# Substitutions in a minibinder against a BlaI/MecI/CopY family regulator

The target is a bacterial transcriptional regulator of the BlaI/MecI/CopY family.

Target sequence: MSEKTRTKPRPTEAELEILQVLWNEGPSTVRAVHEALVSTKATGYTTTLKLMQKMADKGLVTRDESRRSHVYTAAMEAEKTQRQLVQHLLHGAFGGAPGRMVMQALSENPATEEELAEIRQLLDELEHNKRNGETAK

Starting binder sequence: SVAEEKAAIFVEGLRLFDSFRRALEERGASEKKFRKLNSAELVFLNQLSQSDDIDYLESSLNTFYRQGSALLN

Predicted structure:
Amino acid sequence: MSEKTRTKPRPTEAELEILQVLWNEGPSTVRAVHEALVSTKATGYTTTLKLMQKMADKGLVTRDESRRSHVYTAAMEAEKTQRQLVQHLLHGAFGGAPGRMVMQALSENPATEEELAEIRQLLDELEHNKRNGETAK
Amino acid sequence: SVAEEKAAIFVEGLRLFDSFRRALEERGASEKKFRKLNSAELVFLNQLSQSDDIDYLESSLNTFYRQGSALLN
């Protein structure tokens, strides 16, 4: 009930790096994630471990404890996380008229029918939520 | 304004994503390549949502473009 639909905190930059590894490689141990990360940045194994444990507490990953080396999986599918971020951008980052701005930009550089349908669906969800939150009309 | 510039970058990112996805479908690409495309977009969207530095965001968009293009080889 509440956990599956709760708005989870947006991942920090460091958490995104870990999620990207998990999305790319699938379920992974802390060791595997650390080795992937160390190729691009200097970070300690203990730092990665603590961060992944915090991510499990926050619900960003799930942890399978059935084996000695715990295996972590990204808690949400990439598509669901993508939708959450797009909704956040349209609602908050682009101000109070996200539909007009997006549609005008697309009119200046035509998009495919599928891209337009996806954006239209997201804008409709945002408009519906806004009316329900402000005036009920 | 910054919001208008961010919206333009966002729209361009959506067009790139759709273009790369269609190209991967046409090539019968592996599920791993689709996962890499999806993860690259998610990183870009997070950078877009968390910054107002337009030069940084243009660089983020270019990074996404490179990552998607690399999947087509």

Every structure and binding effect described here is predicted by computation rather than measured.

1. Following D18H in helix 1 and L42F in helix 2, the target is predicted to be bound less well than by the starting design. Neither binder can be placed reliably on the target, so contacts offer no explanation, and the effects of the two substitutions cannot be separated. The starting design remains the running best.

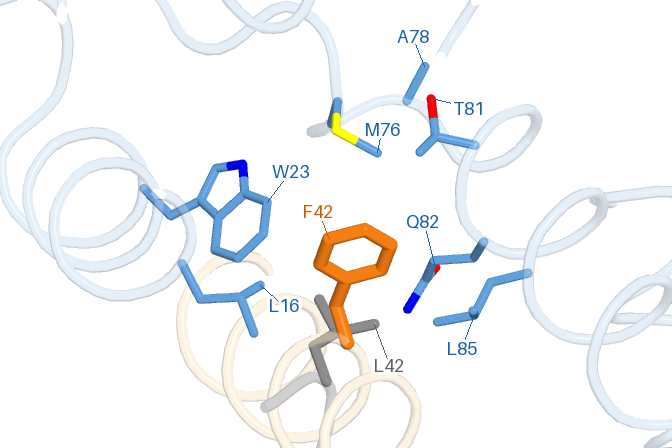
L42F near target W23, Q82 and L85, with the old side chain in gray, the new one in orange and target residues in blue. Throughout, dashed lines are the polar contacts of just the one model drawn; the text follows the consensus of the predictions, so the two can differ.

2. With L45Y in helix 2, predicted binding goes down. Tyrosine replaces an aliphatic side chain with a larger ring bearing a hydroxyl, but the binder's position is uncertain both before and after, so the cause remains open. L45 stays.

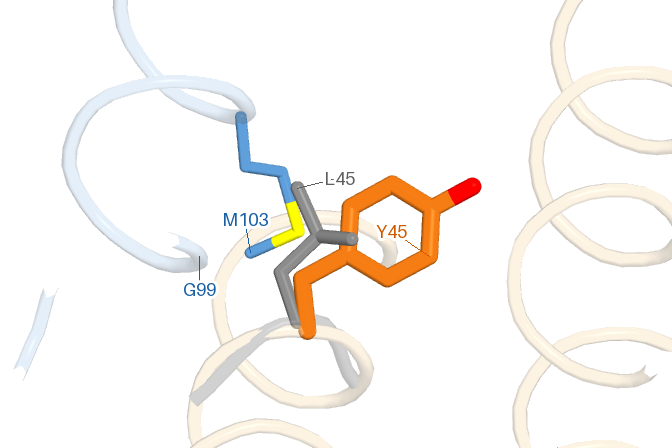
L45Y near target G99 and M103, with the old binder superimposed on the new pose.

3. In silico, S49D in helix 2 should raise affinity for the target. The binder now adopts a well-defined pose, in which D49 forms a salt bridge with target R10, hydrogen-bonds to target H88 and lies against target L85 and L89. A carboxylate suits the arginine and histidine, and probably helps fix the helix in place. This design becomes the running best.

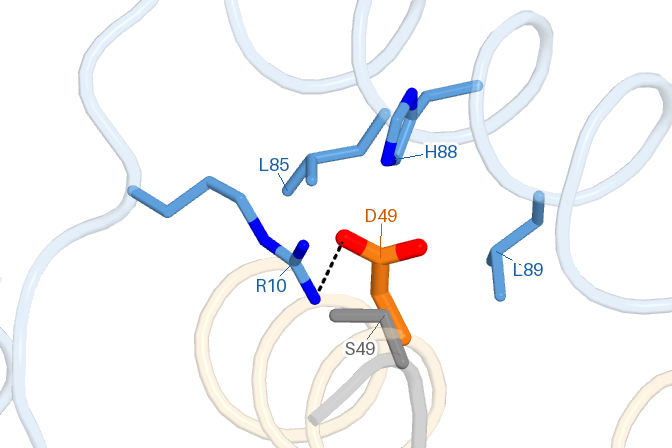
S49D with target R10, L85, H88 and L89.

4. Following R15L and R22Y in helix 1, the binder is expected to bind much more weakly. Beforehand, R15 only grazes target N109 and R22 has no lasting partner; afterward, the pose is uncertain. Such sparse contacts do not explain the loss, although removing positive charge may matter near an acidic stretch of the target. Both arginines are retained.

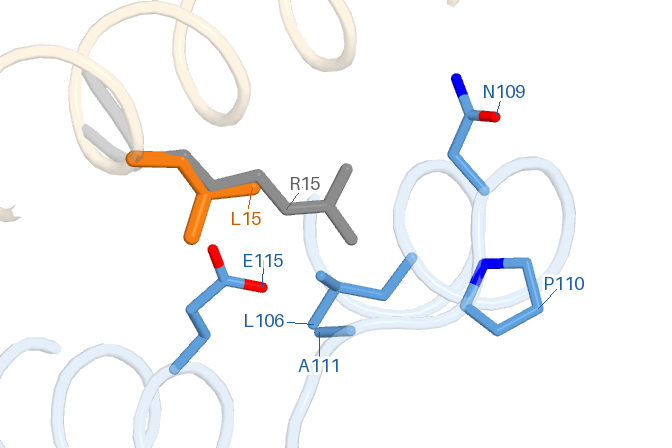
R15L near target L106, N109 and E115, with the variant superimposed on the earlier pose.

5. For predicted binding, V43T in helix 2 together with Q67H in helix 3 is harmful. In the running best, V43 rests against target Q20, which binder Q67 also brushes. The new design has no dependable pose. Threonine may make a useful nonpolar surface too polar, but the histidine could equally be responsible, and neither is kept.

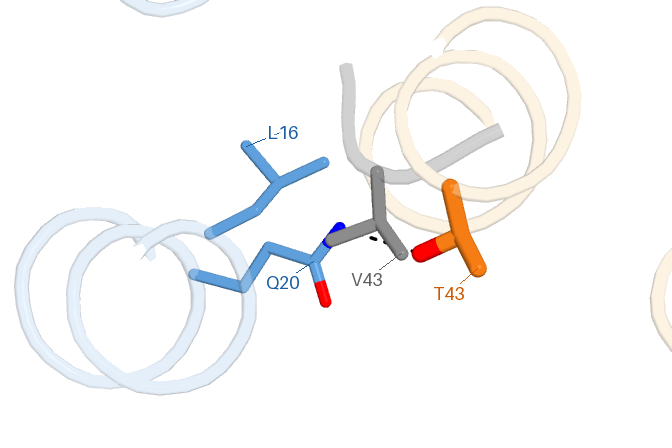
V43T with target L16 and Q20.

6. Following R15D in helix 1, the target is predicted to be bound far less well than by the running best. The binding geometry becomes uncertain, which the faint contact of R15 with target N109 hardly accounts for. One inference, also consistent with design 4, is that positive charge is useful near target E115, which would repel an aspartate. R15 stays.

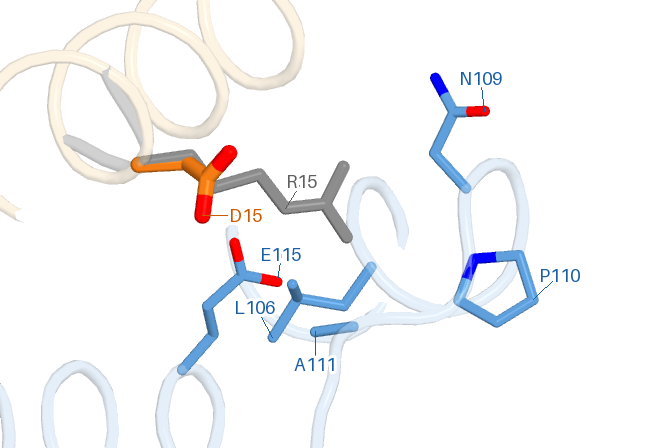
R15D near target N109, A111 and E115, with the variant superimposed on the earlier pose.

7. With L45W in helix 2, modelled binding falls. The leucine sits against target L85 and L89, a good match of aliphatic side chains, whereas the tryptophan design cannot be placed with confidence. The indole is plausibly too bulky for this site, and the substitution is dropped.

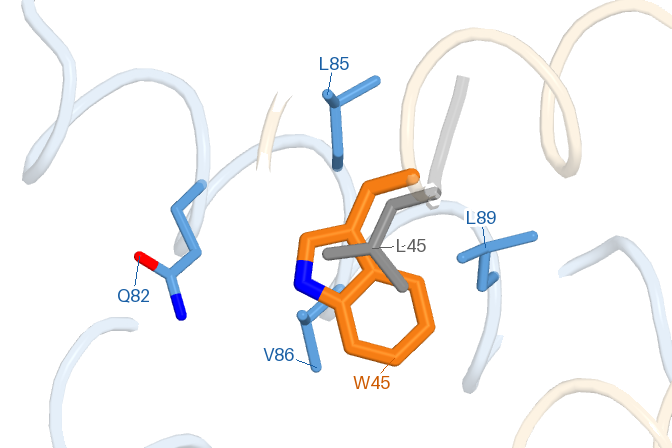
L45W with target Q82, L85, V86 and L89.

8. In silico, Q47R in helix 2 should increase affinity. The glutamine's hydrogen bond to target E13 becomes a salt bridge. Arginine can still donate hydrogen bonds and adds a complementary charge, which probably explains the gain. R47 joins D49 in the running best.

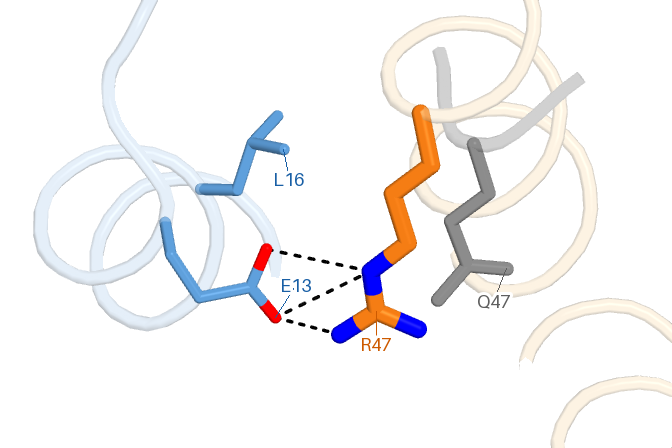
Q47R with target E13 and L16.

9. Following Q50V in helix 2, the binder is predicted to bind more weakly. Q50 lies along target R10 and hydrogen-bonds to the backbone of target P11, while valine makes no persistent contact. The position appears to need the reach and polar tip of glutamine, which is retained.

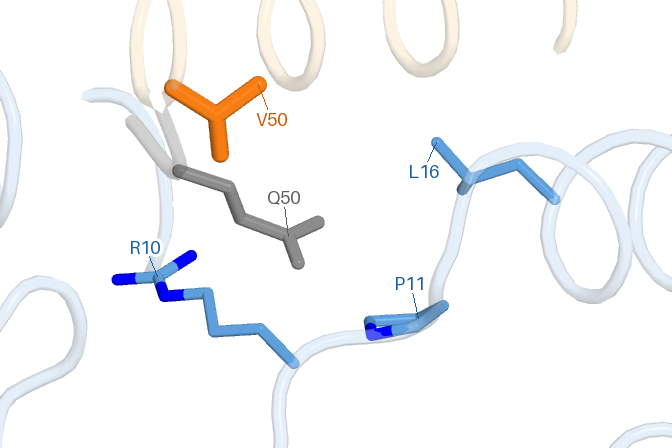
Q50V with target R10, P11 and L16.

10. For computed binding, N38D in helix 2 is very harmful. N38 makes only glancing contact with target Q82, yet the aspartate design has no reliable pose. The contacts do not explain this; since the side chains are similar in shape, the new charge or the lost hydrogen-bond donor may be the cause. N38 stays.

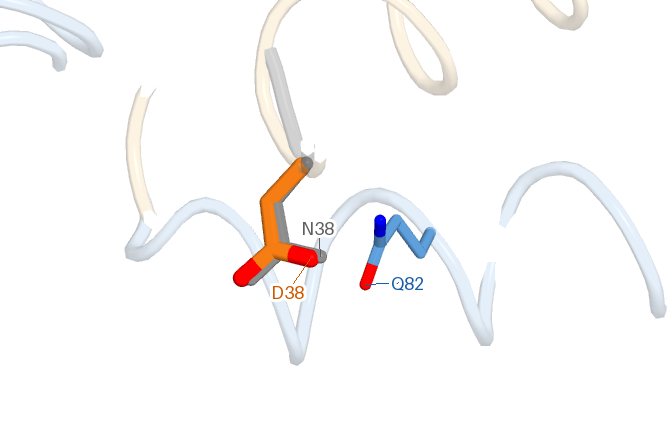
N38D near target Q82, with the variant superimposed on the earlier pose.

11. Following L45F in helix 2, the target is expected to be bound much less well than by the running best. L45 nestles against target L85, and with phenylalanine the binder's placement becomes doubtful. Tyrosine, tryptophan and phenylalanine have now all fared worse, suggesting that this site accommodates aromatic rings poorly, however hydrophobic they are. Leucine is kept.

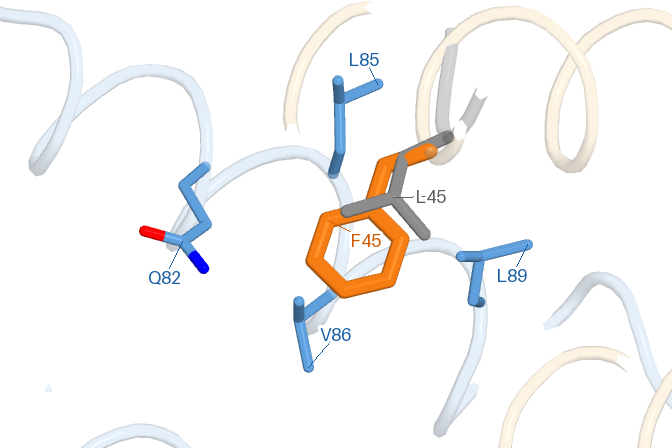
L45F with target Q82, L85, V86 and L89.

12. With K36R and E41H, both in helix 2, predicted binding goes up. R36 keeps the lysine's contact with target N24 and forms a salt bridge to target E25, while binder K32 loses its own bridge to that residue. H41 hydrogen-bonds to target Q82 as the glutamate does, and binder F17 now meets Q82 too. Neither substitution can be credited alone, and both enter the running best.

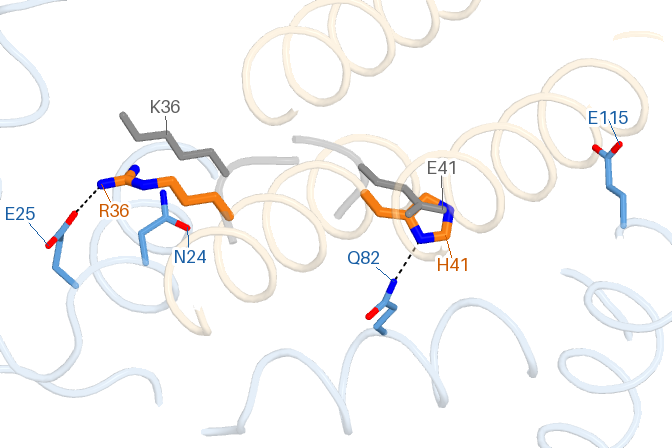
K36R and E41H with target N24, E25, Q82 and E115.

13. In silico, L42K in helix 2 should lower affinity. Leucine fits among target W23, A78, T81 and Q82, of which lysine keeps only W23 and Q82. The links from binder D49 to target R10 and from binder Q50 to target P11 also disappear, and new contacts by binder V43, L45 and Y56 evidently do not compensate. A charged side chain seems ill suited to this partly nonpolar pocket, so L42 stays.

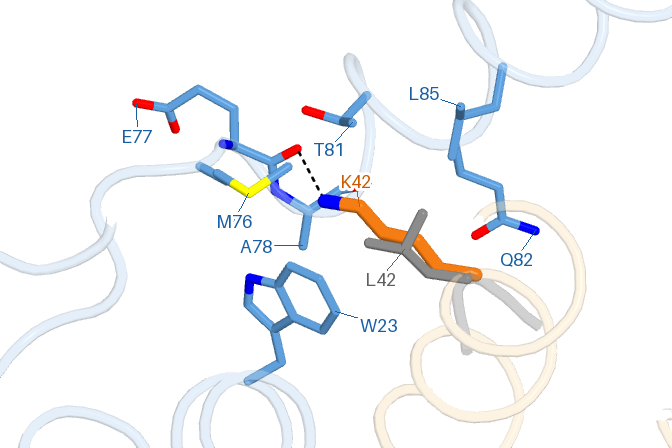
L42K with target W23, A78, T81 and Q82.

14. Following R35Q in helix 2, the modelled binder holds the target more weakly. Arginine hydrogen-bonds to the backbone of target N24, whereas the shorter glutamine merely skims target W23, N24 and A78. In helix 1, binder L14 and R15 gain contacts while E4 parts from target M101. The lost hydrogen bond is a likely cause, and R35 is retained.

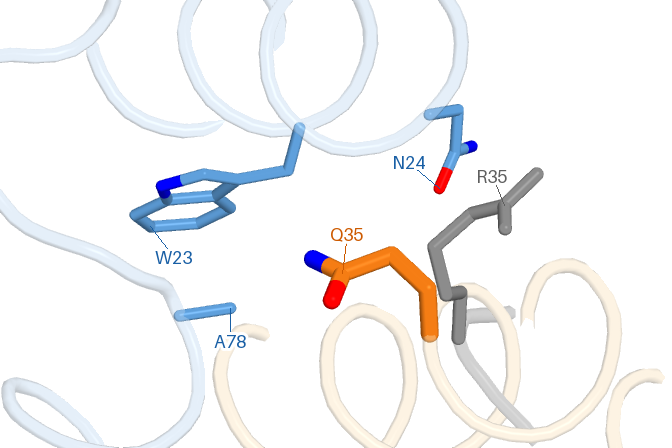
R35Q with target W23, N24 and A78.

15. For predicted binding, D49S in helix 2 is detrimental. Serine still touches target L89 but gives up the salt bridge to target R10, the hydrogen bond to target H88 and the contact with target L85. Binder V11 also leaves target A105. This reversal of design 3 supports the value of aspartate, which stays.

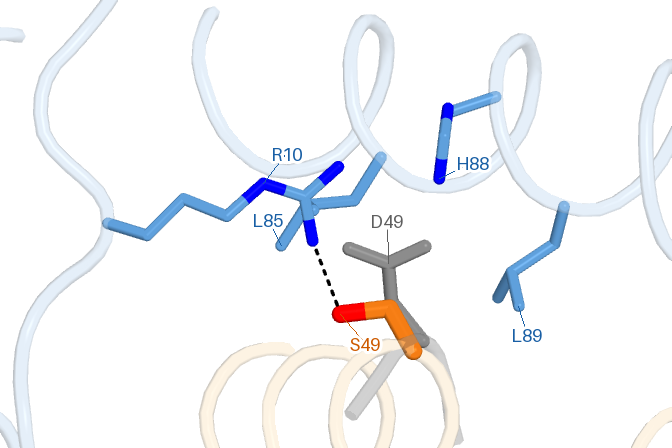
D49S with target R10, L85, H88 and L89.

16. Following N46I in helix 2, the target is predicted to be bound far better than by the running best. Asparagine places a polar amide against target L16 and L85; isoleucine instead presents hydrocarbon to target L16 and W23, probably a better match for this hydrophobic patch. Elsewhere, binder N38 gains a hydrogen bond to target E79, the backbone of binder Q50 bonds to target R10, and binder Y56 settles against target E13. The gain comes even though binder D49 loses its salt bridge to target R10 and binder V11 its contact with target A105. I46 is carried forward.

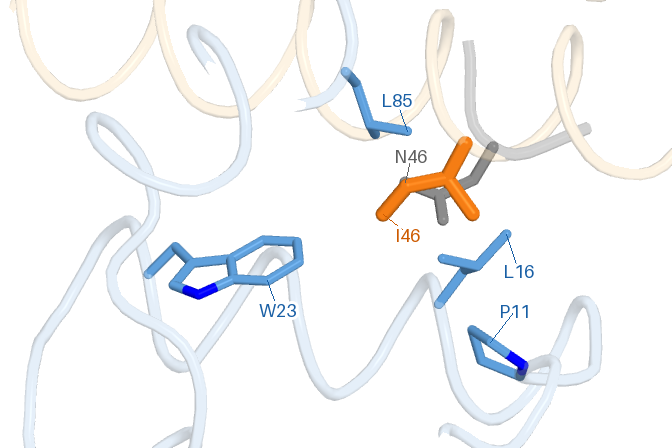
N46I with target P11, L16, W23 and L85.

17. With R22K in helix 1, computed binding stays about level. In the running best, R22 forms a salt bridge with target E118, while lysine finds no stable partner. That bridge apparently contributes little, or keeping the positive charge is enough. The running best is unchanged.

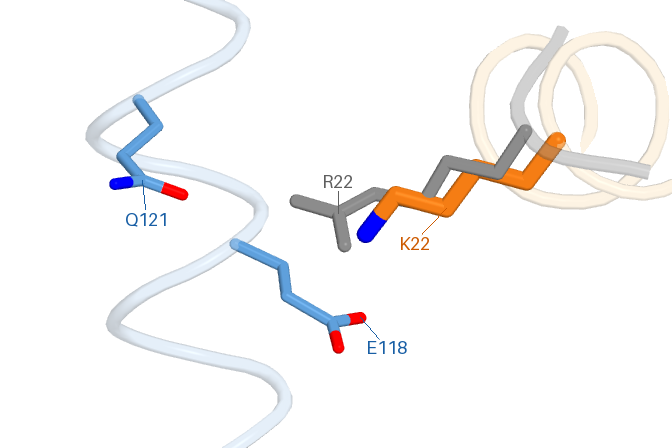
R22K with target E118 and Q121.

18. In silico, K6E in helix 1 should leave affinity much the same. Lysine leans on target F94, and glutamate makes no sustained contact. Tolerance of a charge reversal suggests that this position is peripheral. With no clear gain, K6 stays.

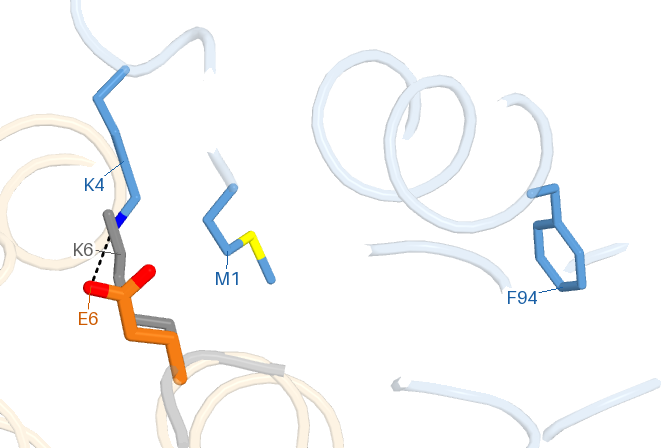
K6E with target M1, K4 and F94.

19. Following D18I in helix 1, the binder is expected to bind about as strongly as before. Isoleucine removes a negative charge close to target E118 and contacts both that residue and target I119. Binder V11 regains target A105, but binder N38 loses its hydrogen bond to target E79. These changes may offset one another, and the substitution is not adopted.

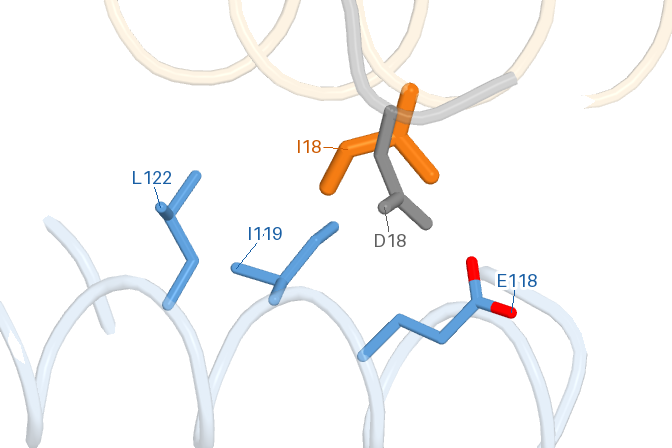
D18I with target E118, I119 and L122.

The best design overall is design 16, which carries K36R, E41H, N46I, Q47R and S49D. Its interface is modelled with confidence, and it is predicted to bind far better than the starting design.

Final binder sequence: SVAEEKAAIFVEGLRLFDSFRRALEERGASEKKFRRLNSAHLVFLIRLDQSDDIDYLESSLNTFYRQGSALLN

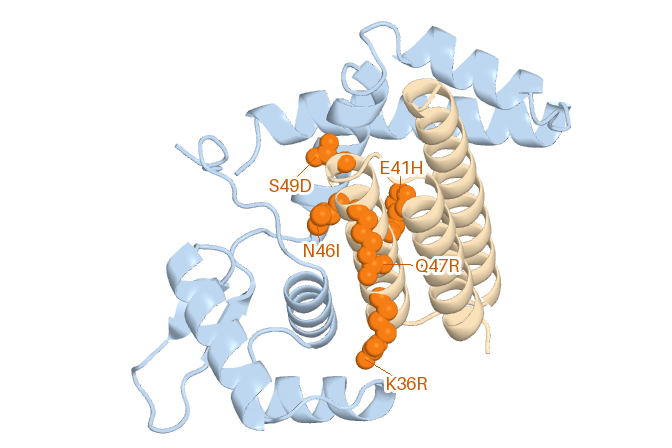
The final complex, with the target in pale blue, the binder in pale orange and side chains that differ from the start as orange spheres.

Against this target, the predictions favor an aliphatic face on binder helix 2. Binder L42 fits among target W23, A78, T81 and Q82, binder L45 meets target L85 and V86, and binder I46 covers target L16 and W23. Helix 1 extends the nonpolar surface through F10, V11 and L14, although no substitution tests these positions.

Around that core, the predictions favor polar side chains matched to their partners: arginine at binder position 47 for target E13, aspartate at 49 for target H88, and arginine at 35 and glutamine at 50 to reach the target backbone. Binder R36 and H41, facing target E25 and Q82, are favored as a pair. Binder R15 and N38 are best preserved, whereas positions 6, 18 and 22 each tolerate the substitution tried there alone.

The predictions disfavor aromatic rings at binder position 45, lysine at 42, asparagine at 46, aspartate at 15 or 38, and shorter side chains that give up the hydrogen bonds at 35, 49 and 50.